A nanobody against a rhodanese domain-containing protein

The starting design is a 116-residue nanobody (VHH) that sits against its target with CDR2, CDR3, part of CDR1 and the neighbouring framework. The target is a rhodanese domain-containing protein from Eubacteriales. All structures and binding effects here are model predictions, so experiments might show otherwise.

Target sequence: MGIFDRFKVLTVNDAINESRTDKNAVLIDIRAKDVYKRGYISGSINIPMTQLELIEKRVPDKEKKIYIVGSYDNEPKKAAKKLKKMGYENAIPGGRMEEHEGPLKKMK

Starting design: QLQLVESGGGLVQAGGSMRLSCAASGTISLLIMGWHRQAPGKQRELVAKIILNTINYDDSVKGRFTISRDNTKNTVYLQMNSLKVEDTAVYYCAANDLAGPGEVYWGQGTQVTVSS

Predicted complex (target, then binder):
């Protein structure tokens, strides 16, 4: 549960950096829309876990690396499995927003 | 099925340098790779990790150690400079396929001993 768990899965900050340094990557936030609006990572795309099918319209290129951030319930891993079944083979769980250590943007 | 082979450990005097290598058998496109160490009587701890574009170091080795990888050989290196007695440990290479099931693969370990 400490530092070794960070080697098994990306931290949110790692996922942010990987998505910003690779033009063929996107950062997806799977939290509910109202939660996203209250605090989100700049440049991320909100696709709530309950509406993952929207990814086919929002990110039609299935070869993109999809870094996924979410919440405590291991939701990024569940979302990655679903996206891989939809043909997004490079879906990567990217940690939980509760672990974020930087600034967040808000929508009004 | 993924195997990690470490090399480069040994005995070095404090203030000296040493380079560790870790080669992965097989090709996996989305590996996180890194080095952990375990000193006598202590827990294994992360020293450095490298993803495709992201490098992280433990604070105790920042500025002294440099991790790098050769993407064509699936090989990760750890250049250790300004070595201290406190760096004495068994160093383990580790890898995880980020797109796979999330299992961490470990090397056999190589001893690094820093004498004063």
């Amino acid at each position: 549960m400490g530092i070794f768990d960070r080697f098994k899965v990306l931290t949110v900050n790692d996922a942010i950096n990987e998505s910003r340094t690779d033009k063929n990557a996107v950062l997806i936030d799977i939290r509910a829309k109202d939660v996203y609006k209250r605090g989100y990572i700049s440049g991320s795309i909100n696709i709530p876990m309950t509406q993952l099918e929207l990814i086919e319209k929002r990110v039609p290129d299935k070869e993109k690396k999809i870094y996924i951030v979410g919440s405590y319930d291991n939701e990024p891993k569940k979302a990655a499995k679903k996206l891989k079944k939809m043909g997004y083979e490079n879906a990567i769980p990217g940690g939980r927003m509760e672990e974020h250590e930087g600034p967040l943007k808000k929508m009004k | 099925q993924l195997q990690l082979v470490e090399s480069g450990g040994g005995l070095v005097q404090a203030g000296g340098s040493m380079r560790l290598s870790c080669a992965a058998s097989g090709t996996i496109s989305l590996l996180i790779m890194g080095w952990h160490r375990q000193a006598p009587g202590k827990q294994r701890e992360l020293v450095a990790k490298i993803i495709l574009n992201t490098i992280n170091y433990d604070d105790s080795v920042k500025g002294r150690f440099t991790i790098s990888r050769d993407n064509t050989k699936n090989t990760v290196y750890l250049q250790m400079n300004s070595l201290k007695v406190e760096d004495t440990a068994v160093y383990y290479c580790a890898a995880n396929d980020l797109a796979g099931p999330g299992e961490v693969y470990w090397g056999q370990g190589t001893q690094v001993t820093v004498s004063s």

Numbering runs sequentially along each chain, not by an antibody scheme. Target residues are always marked as such, and all others belong to the binder.

At the start, Ile32, His36, Leu46, Lys49, Ala94, Asn96 and Val104 surround target Phe7. In CDR2, Lys49 forms a salt bridge with target Asp14, while Asn53 and Thr54 hydrogen-bond to target Glu18. In CDR3, Leu98 rests on target Leu10 and the backbone of Ala99 bonds to target Lys84. Each step makes one or more replacements in the parent sequence, the best design so far, and is judged against it.

1. What does p.Ile32Leu do to affinity for the target? It raises the predicted affinity. This CDR1 residue lies against target Phe7 before and after, and Thr54 gains packing against target Glu18. Leucine branches farther from the backbone and may fit the aromatic ring better in this setting. Leu32 enters the parent sequence.

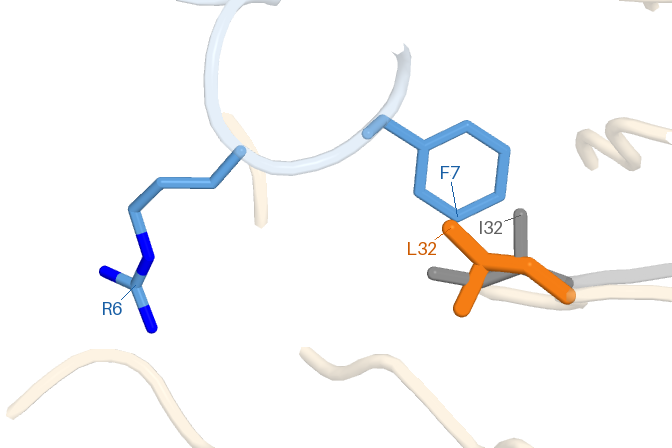
The p.Ile32Leu site with target Arg6 and Phe7, showing the old side chain in gray, the new one in orange and target residues in blue. Only one of the repeated predictions is pictured each time, with dashes for its possible hydrogen bonds; some don't hold up in repeat predictions, and the text doesn't count them.

2. Would you keep the p.Ile55Pro variant or drop it? Drop it; predicted binding suffers. Ile55 in CDR2 has no steady contact with the target, yet the variant cannot be placed reliably. Proline restricts the backbone and may disturb neighbouring Thr54, which bonds to target Asn17 and Glu18.

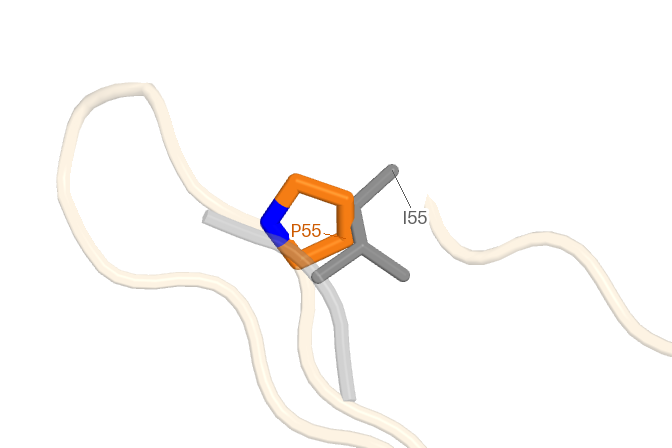
The p.Ile55Pro site, with no target residue near enough to draw.

3. Does p.Asn96Trp make the binder bind the target better? No, it is predicted to bind worse, and Asn96 stays. This CDR3 asparagine hydrogen-bonds to the backbone of target Phe7 and Lys8, whereas tryptophan only presses against those residues. Lys49 trades its salt bridge for a bond to the backbone of target Val9, and Asp58 pairs with target Arg6. The large indole may fit awkwardly despite these new contacts.

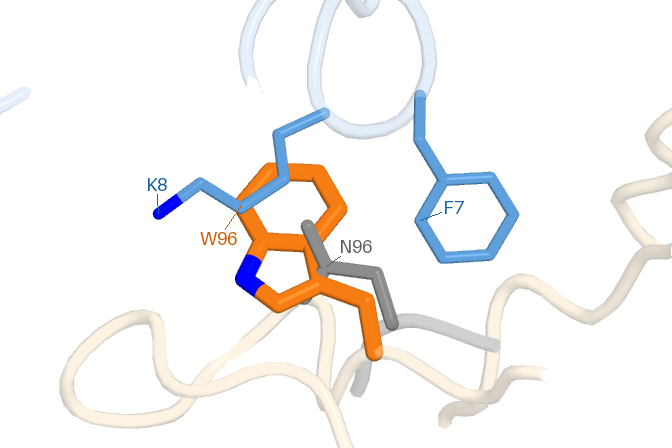
The p.Asn96Trp site beside target Phe7 and Lys8.

4. Which direction does affinity move with p.Leu32Ile/p.Leu52Gly? Downward in the prediction, so neither is kept. Residue 32 still meets target Phe7. Leu52 in CDR2 grazes target Glu18, Asp22 and Lys65, but glycine reaches only the first, and Ile51 loses its packing against target Asp14 and Glu18. Glycine may loosen the loop, though undoing step 1 could also account for the decline.

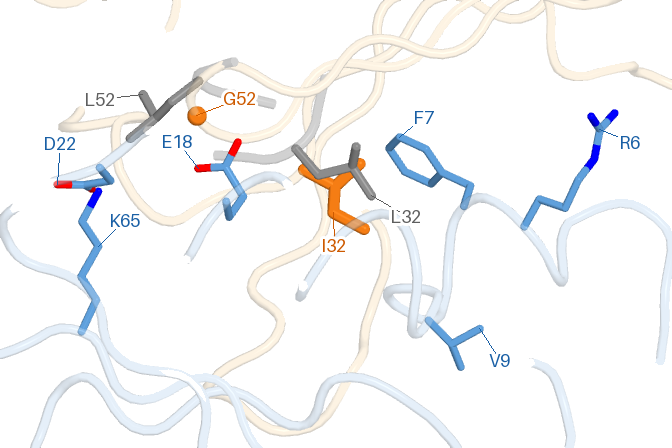
The p.Leu32Ile/p.Leu52Gly sites with target Phe7, Glu18, Asp22 and Lys65.

5. Is the p.Leu30Lys/p.Gly100Leu variant a stronger binder? No, it is expected to bind about as well, and the parent sequence stands. In CDR1, lysine gives up the contact Leu30 makes with target Lys65. In CDR3, residue 100 only brushes target Lys84 in either form. Both positions seem peripheral, although opposing effects could cancel.

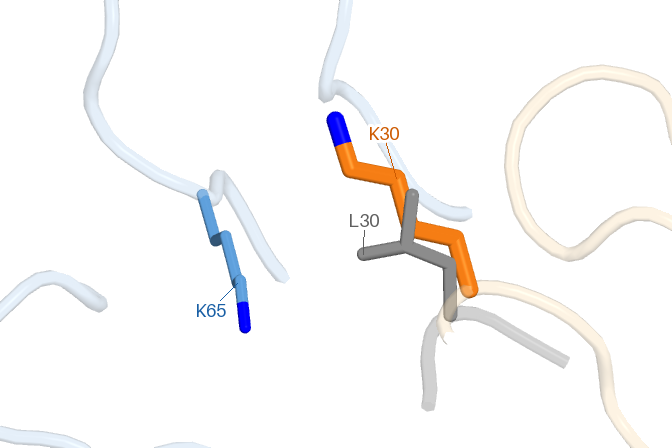
The p.Leu30Lys site beside target Lys65.

6. What does p.Leu32Ile/p.Leu98Asp do to affinity? It greatly reduces the predicted affinity, and the pair is dropped. Leu98 lies on target Leu10 and Ile92 in the parent sequence, while the variant has no dependable placement. Burying a carboxylate against these hydrophobic side chains would be costly. That makes Asp98 the likelier cause, since the starting design tolerates Ile32, but it is not tested alone.

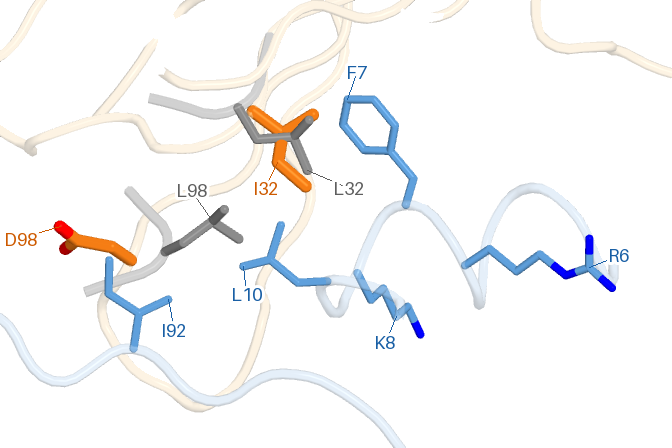
The p.Leu32Ile/p.Leu98Asp sites with target Phe7, Leu10 and Ile92.

7. Would you keep p.Gly34Met or drop it? Drop it; computed binding suffers badly. Gly34 in CDR1 sits just within reach of target Phe7, and with methionine the model finds no convincing complex. The absence of a side chain here probably leaves room for the target's ring.

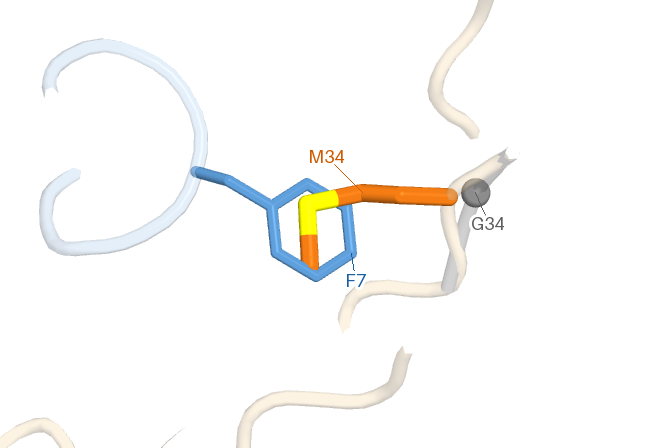
The p.Gly34Met variant laid onto the earlier design's pose, with target Phe7.

8. Does p.Asn96Tyr improve binding? Yes, predicted binding goes up, and Tyr96 joins the parent sequence. Tyrosine lies against target Phe7 and Lys8, giving up the asparagine's hydrogen bonds to their backbone. Lys49 loses its salt bridge with target Asp14 but gains bonds to the backbone of target Phe7 and Val9. Tryptophan makes similar contacts in step 3, so the difference may be that the smaller ring fits better and lets Lys49 settle against the target's backbone.

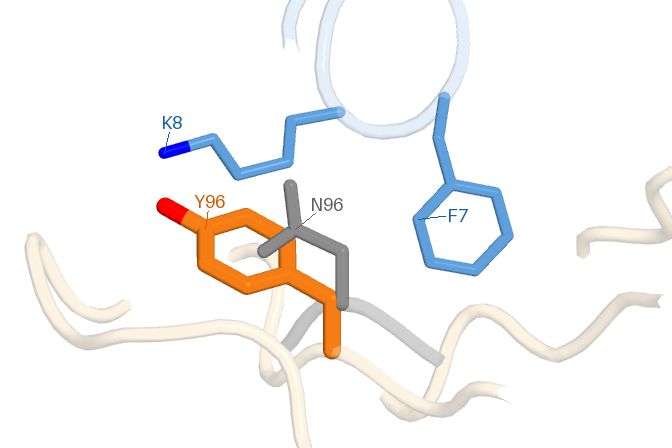
The p.Asn96Tyr site beside target Phe7 and Lys8.

9. Which way does affinity move with p.Leu32Ile/p.Ala99Val? Downward, as modelled, so the pair is set aside. Ile32 touches target Lys8 and Val9 as well as target Phe7. Val99 leans on target Lys84 and Pro93, without the backbone hydrogen bond that alanine makes to that lysine. Ile51 also leaves target Leu10 and Glu18, suggesting that a rearranged CDR3 comes at a cost to CDR2.

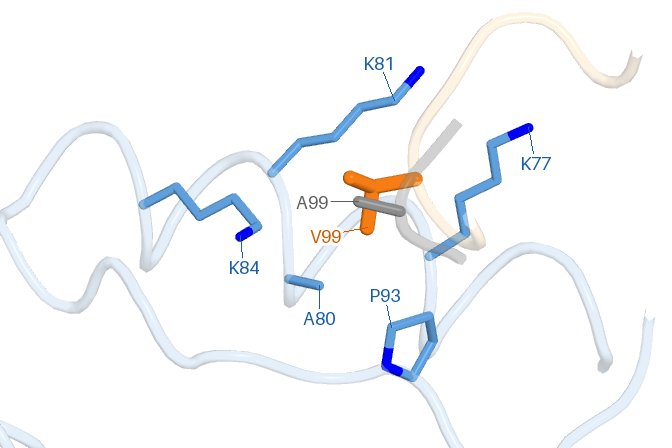
The p.Ala99Val site with target Lys77, Lys84 and Pro93, the old binder laid onto the new pose.

10. Is the variant with p.Ala99Val alone a stronger binder? No, it is predicted to be far weaker, and Ala99 stays. The backbone bond to target Lys84 again disappears, and valine settles against target Lys81 and Pro93. Ile51 loses the same contacts as in step 9, and Lys49 loses its bond to target Phe7. In this version of the loop, valine appears to draw CDR3 into a less favorable position.

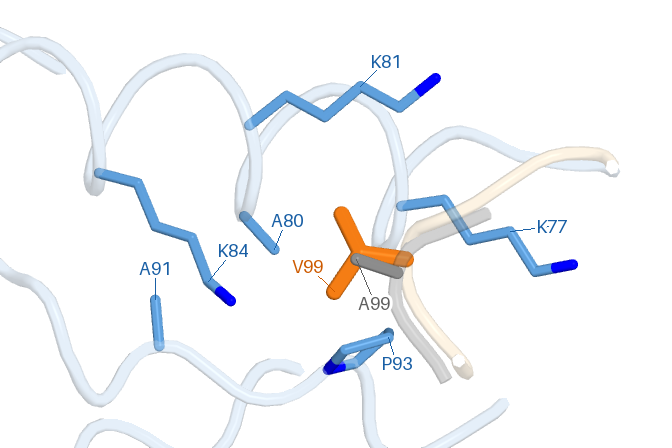
The p.Ala99Val site with target Lys81, Lys84 and Pro93, the old binder laid onto the new pose.

11. What does p.Asp97Asn/p.Ala99Val do to affinity? It raises the computed affinity, and both replacements are carried forward. Val99 now keeps the backbone bond to target Lys84 and nestles against target Asn90 and Ile92. The only difference from step 10 is Asn97, so that replacement makes valine workable, although residue 97 has no steady target contact in either form. Removing its charge may change how CDR3 sits, but the contacts do not show how.

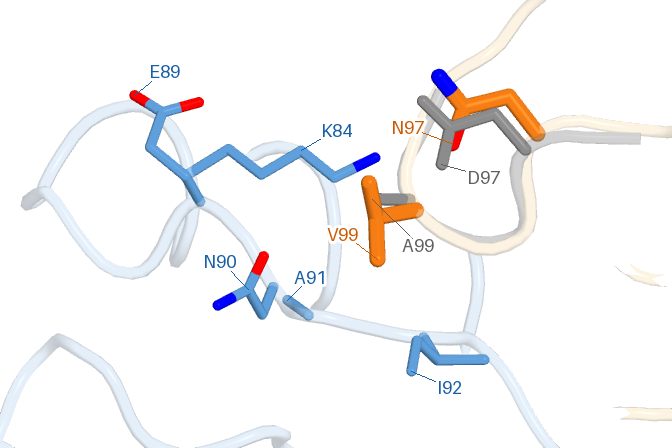
The p.Asp97Asn/p.Ala99Val sites with target Lys84, Asn90 and Ile92.

12. Would you keep p.Leu52Val/p.Ala94Val or drop it? Drop it; modelled binding weakens. Val52 retains the backbone bond to target Glu18 but no longer reaches target Lys65. Residue 94 in CDR3 still touches target Phe7, while Val104 loses that ring and His36 and Arg44 lose target Ile3. Shortening residue 52, crowding the pocket at 94, or both could be responsible.

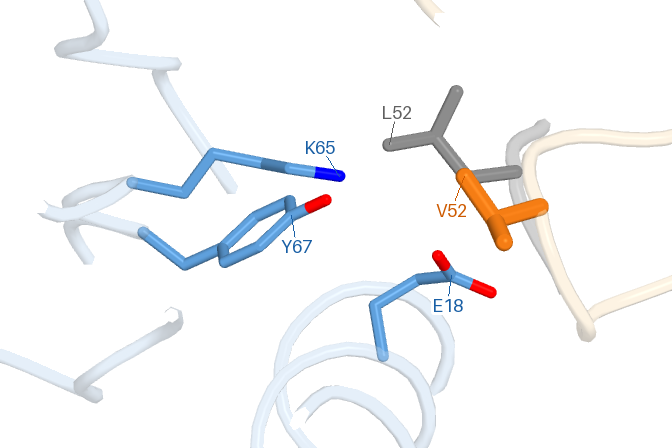
The p.Leu52Val site with target Glu18, Lys65 and Tyr67.

13. Does p.Leu32Ile/p.Val99Leu make the binder bind better? Yes, predicted binding goes up, and both enter the parent sequence. Leu99 preserves the backbone bond to target Lys84 and the packing against target Asn90 and Ile92. Ile32 keeps target Phe7 but loses target Lys8. The longer side chain at 99 may fill its site better, though the contacts do not explain the gain and neither replacement is tested alone here.

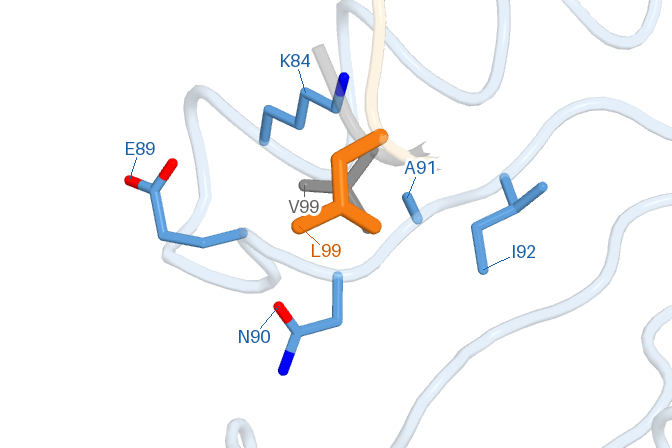
The p.Val99Leu site with target Lys84, Asn90 and Ile92.

14. Which direction does affinity move with p.Leu52Val/p.Tyr96Pro? Steeply downward in the prediction, so neither is kept. The binder shifts, and Val52 only skims target Glu18 and Lys65, where leucine has a backbone bond and packing, respectively. Pro96 still meets target Phe7 and Lys8, but Lys49 loses its bonds to the backbone of target Phe7 and Val9. Proline may reshape CDR3 as well as removing the aromatic ring, though Val52 could share the blame.

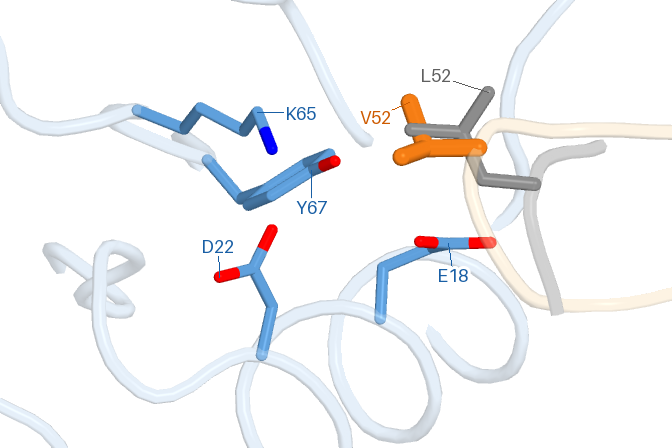
The p.Leu52Val site with target Glu18, Asp22, Lys65 and Tyr67.

15. Is the p.Lys49Trp variant a stronger binder? No, it is expected to be much weaker, and Lys49 stays. The lysine bonds to the backbone of target Arg6, Phe7 and Val9, and the variant cannot be positioned with confidence. A rigid indole cannot donate hydrogen bonds in several directions as the lysine's amine does, and it probably crowds the site too.

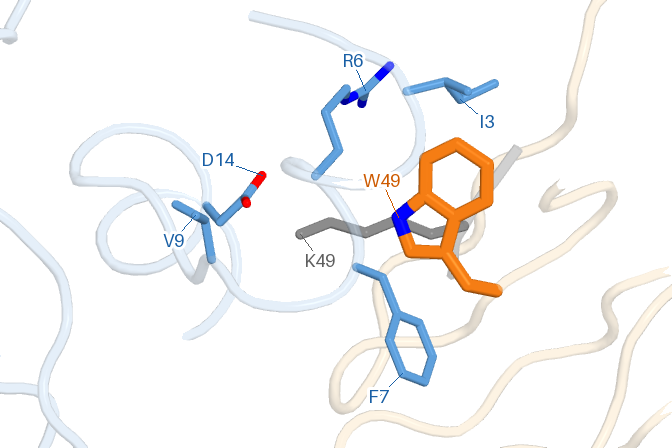
The p.Lys49Trp site with target Arg6, Phe7, Val9 and Asp14.

16. What does p.Asn53Pro/p.Ala94Val do to affinity? It sharply reduces the modelled affinity, and the parent sequence stands. Asn53 bonds through its backbone to target Glu18 and also bonds to target Thr21, while Ala94 borders target Phe7. The variant yields no trustworthy arrangement. Proline lacks both a backbone NH and a polar side chain, which could explain the loss, but Val94 also appears in the unfavorable pair of step 12.

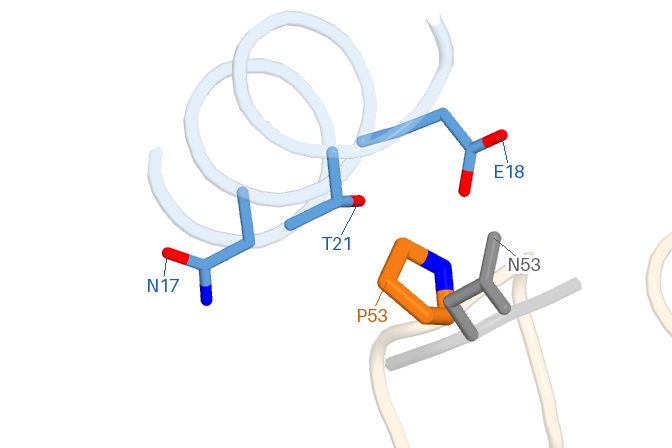
The p.Asn53Pro site with target Asn17, Glu18 and Thr21.

17. Would you keep p.Ile32Leu/p.Leu98Ile or drop it? Drop it; predicted binding suffers greatly. Leu32 adds a contact with target Lys8, but residue 98 leaves target Leu10 and Ile92 for target Pro93. CDR2 also loses contacts with target Glu18 and Thr21. Since earlier parent sequences accommodate Leu32, the likelier problem is Ile98, whose branching near the backbone may not suit this patch.

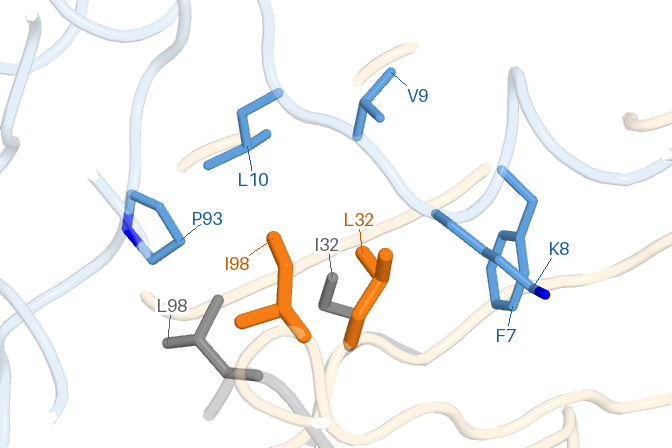
The p.Ile32Leu/p.Leu98Ile sites with target Phe7, Lys8, Leu10 and Pro93, the old binder laid onto the new pose.

18. Does p.Leu99Val/p.Val104Pro improve binding? No, computed binding is far worse, and the pair is discarded. Val99 still touches target Asn90 and Ile92 but lacks the bond to target Lys84. Pro104 in CDR3 gives up the valine's contacts with target Phe7 and Lys8, and the binder shifts so that Ile32, His36 and Leu46 also leave the ring. Val99 is accommodated in step 11, which points toward proline disrupting the pocket.

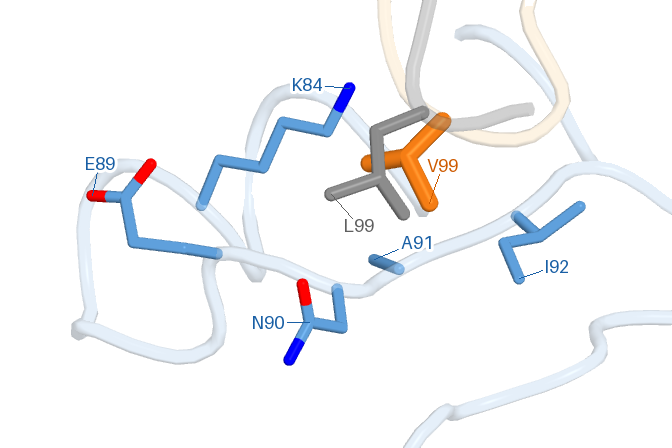
The p.Leu99Val site with target Lys84, Asn90 and Ile92.

19. Which way does affinity move with p.Ile51Lys/p.Gly100Gln? Far downward, by prediction, so neither is adopted. Ile51 in CDR2 lies across target Leu10, Asp14 and Glu18, whereas Gly100 hardly reaches target Lys84. The variant's placement is uncertain. Despite the acidic residues nearby, lysine may be a poor substitute for compact hydrophobic packing. The tolerance of Leu100 in step 5 supports that reading without clearing Gln100.

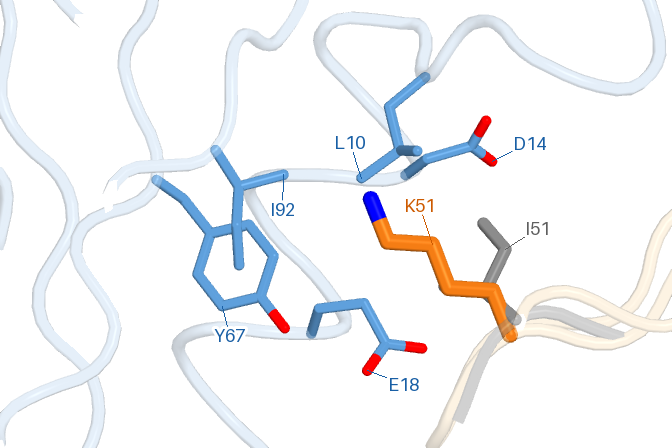
The p.Ile51Lys site with target Leu10, Asp14 and Glu18, the variant laid onto the earlier design's pose.

The best design overall comes from step 13 and is predicted to bind far better than the start, with a confidently modelled interface. Its net change is p.Asn96Tyr/p.Asp97Asn/p.Ala99Leu, all in CDR3, because position 32 returns to isoleucine.

Final design: QLQLVESGGGLVQAGGSMRLSCAASGTISLLIMGWHRQAPGKQRELVAKIILNTINYDDSVKGRFTISRDNTKNTVYLQMNSLKVEDTAVYYCAAYNLLGPGEVYWGQGTQVTVSS

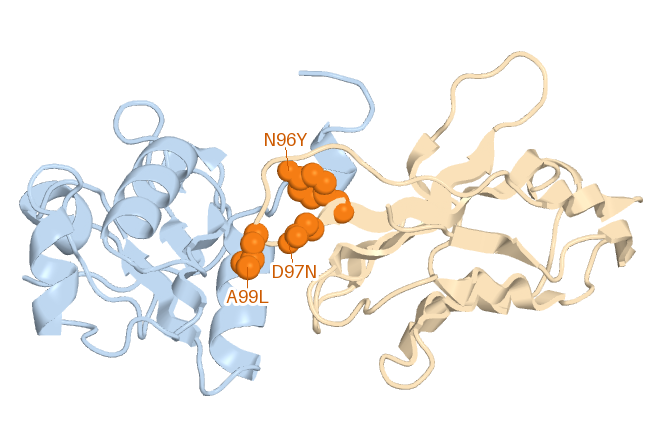
The whole final complex, with the target in pale blue, the binder in pale orange and side chains that differ from the start as orange spheres.

The predictions favor a binder that encloses target Phe7 in a closely fitted pocket, lined here by Ile32, His36, Leu46, Lys49, Ala94, Tyr96 and Val104. Tyrosine is preferred to asparagine or tryptophan at 96, and lysine at 49 supplies hydrogen bonds to the target's backbone. Position 34, and probably 94, should stay small. Position 32 accepts isoleucine or leucine, depending on the rest of the sequence.

Beside the pocket, the predictions favor Ile51 and Leu98 against target Leu10, with Leu98 and Leu99 covering target Ile92. The larger aliphatic residues at 99 do well alongside neutral Asn97, with the backbone bond to target Lys84 intact. In CDR2, Leu52 and the polar Asn53 and Thr54 hold the helix around target Glu18.

The changes to avoid, on these predictions, are bulk at 34, tryptophan at 49 or 96, proline at 55, and Val99 while Asp97 remains. Paired replacements also argue, less directly, against charge at 51 or 98, isoleucine at 98, a shorter side chain at 52, and proline at 53, 96 or 104.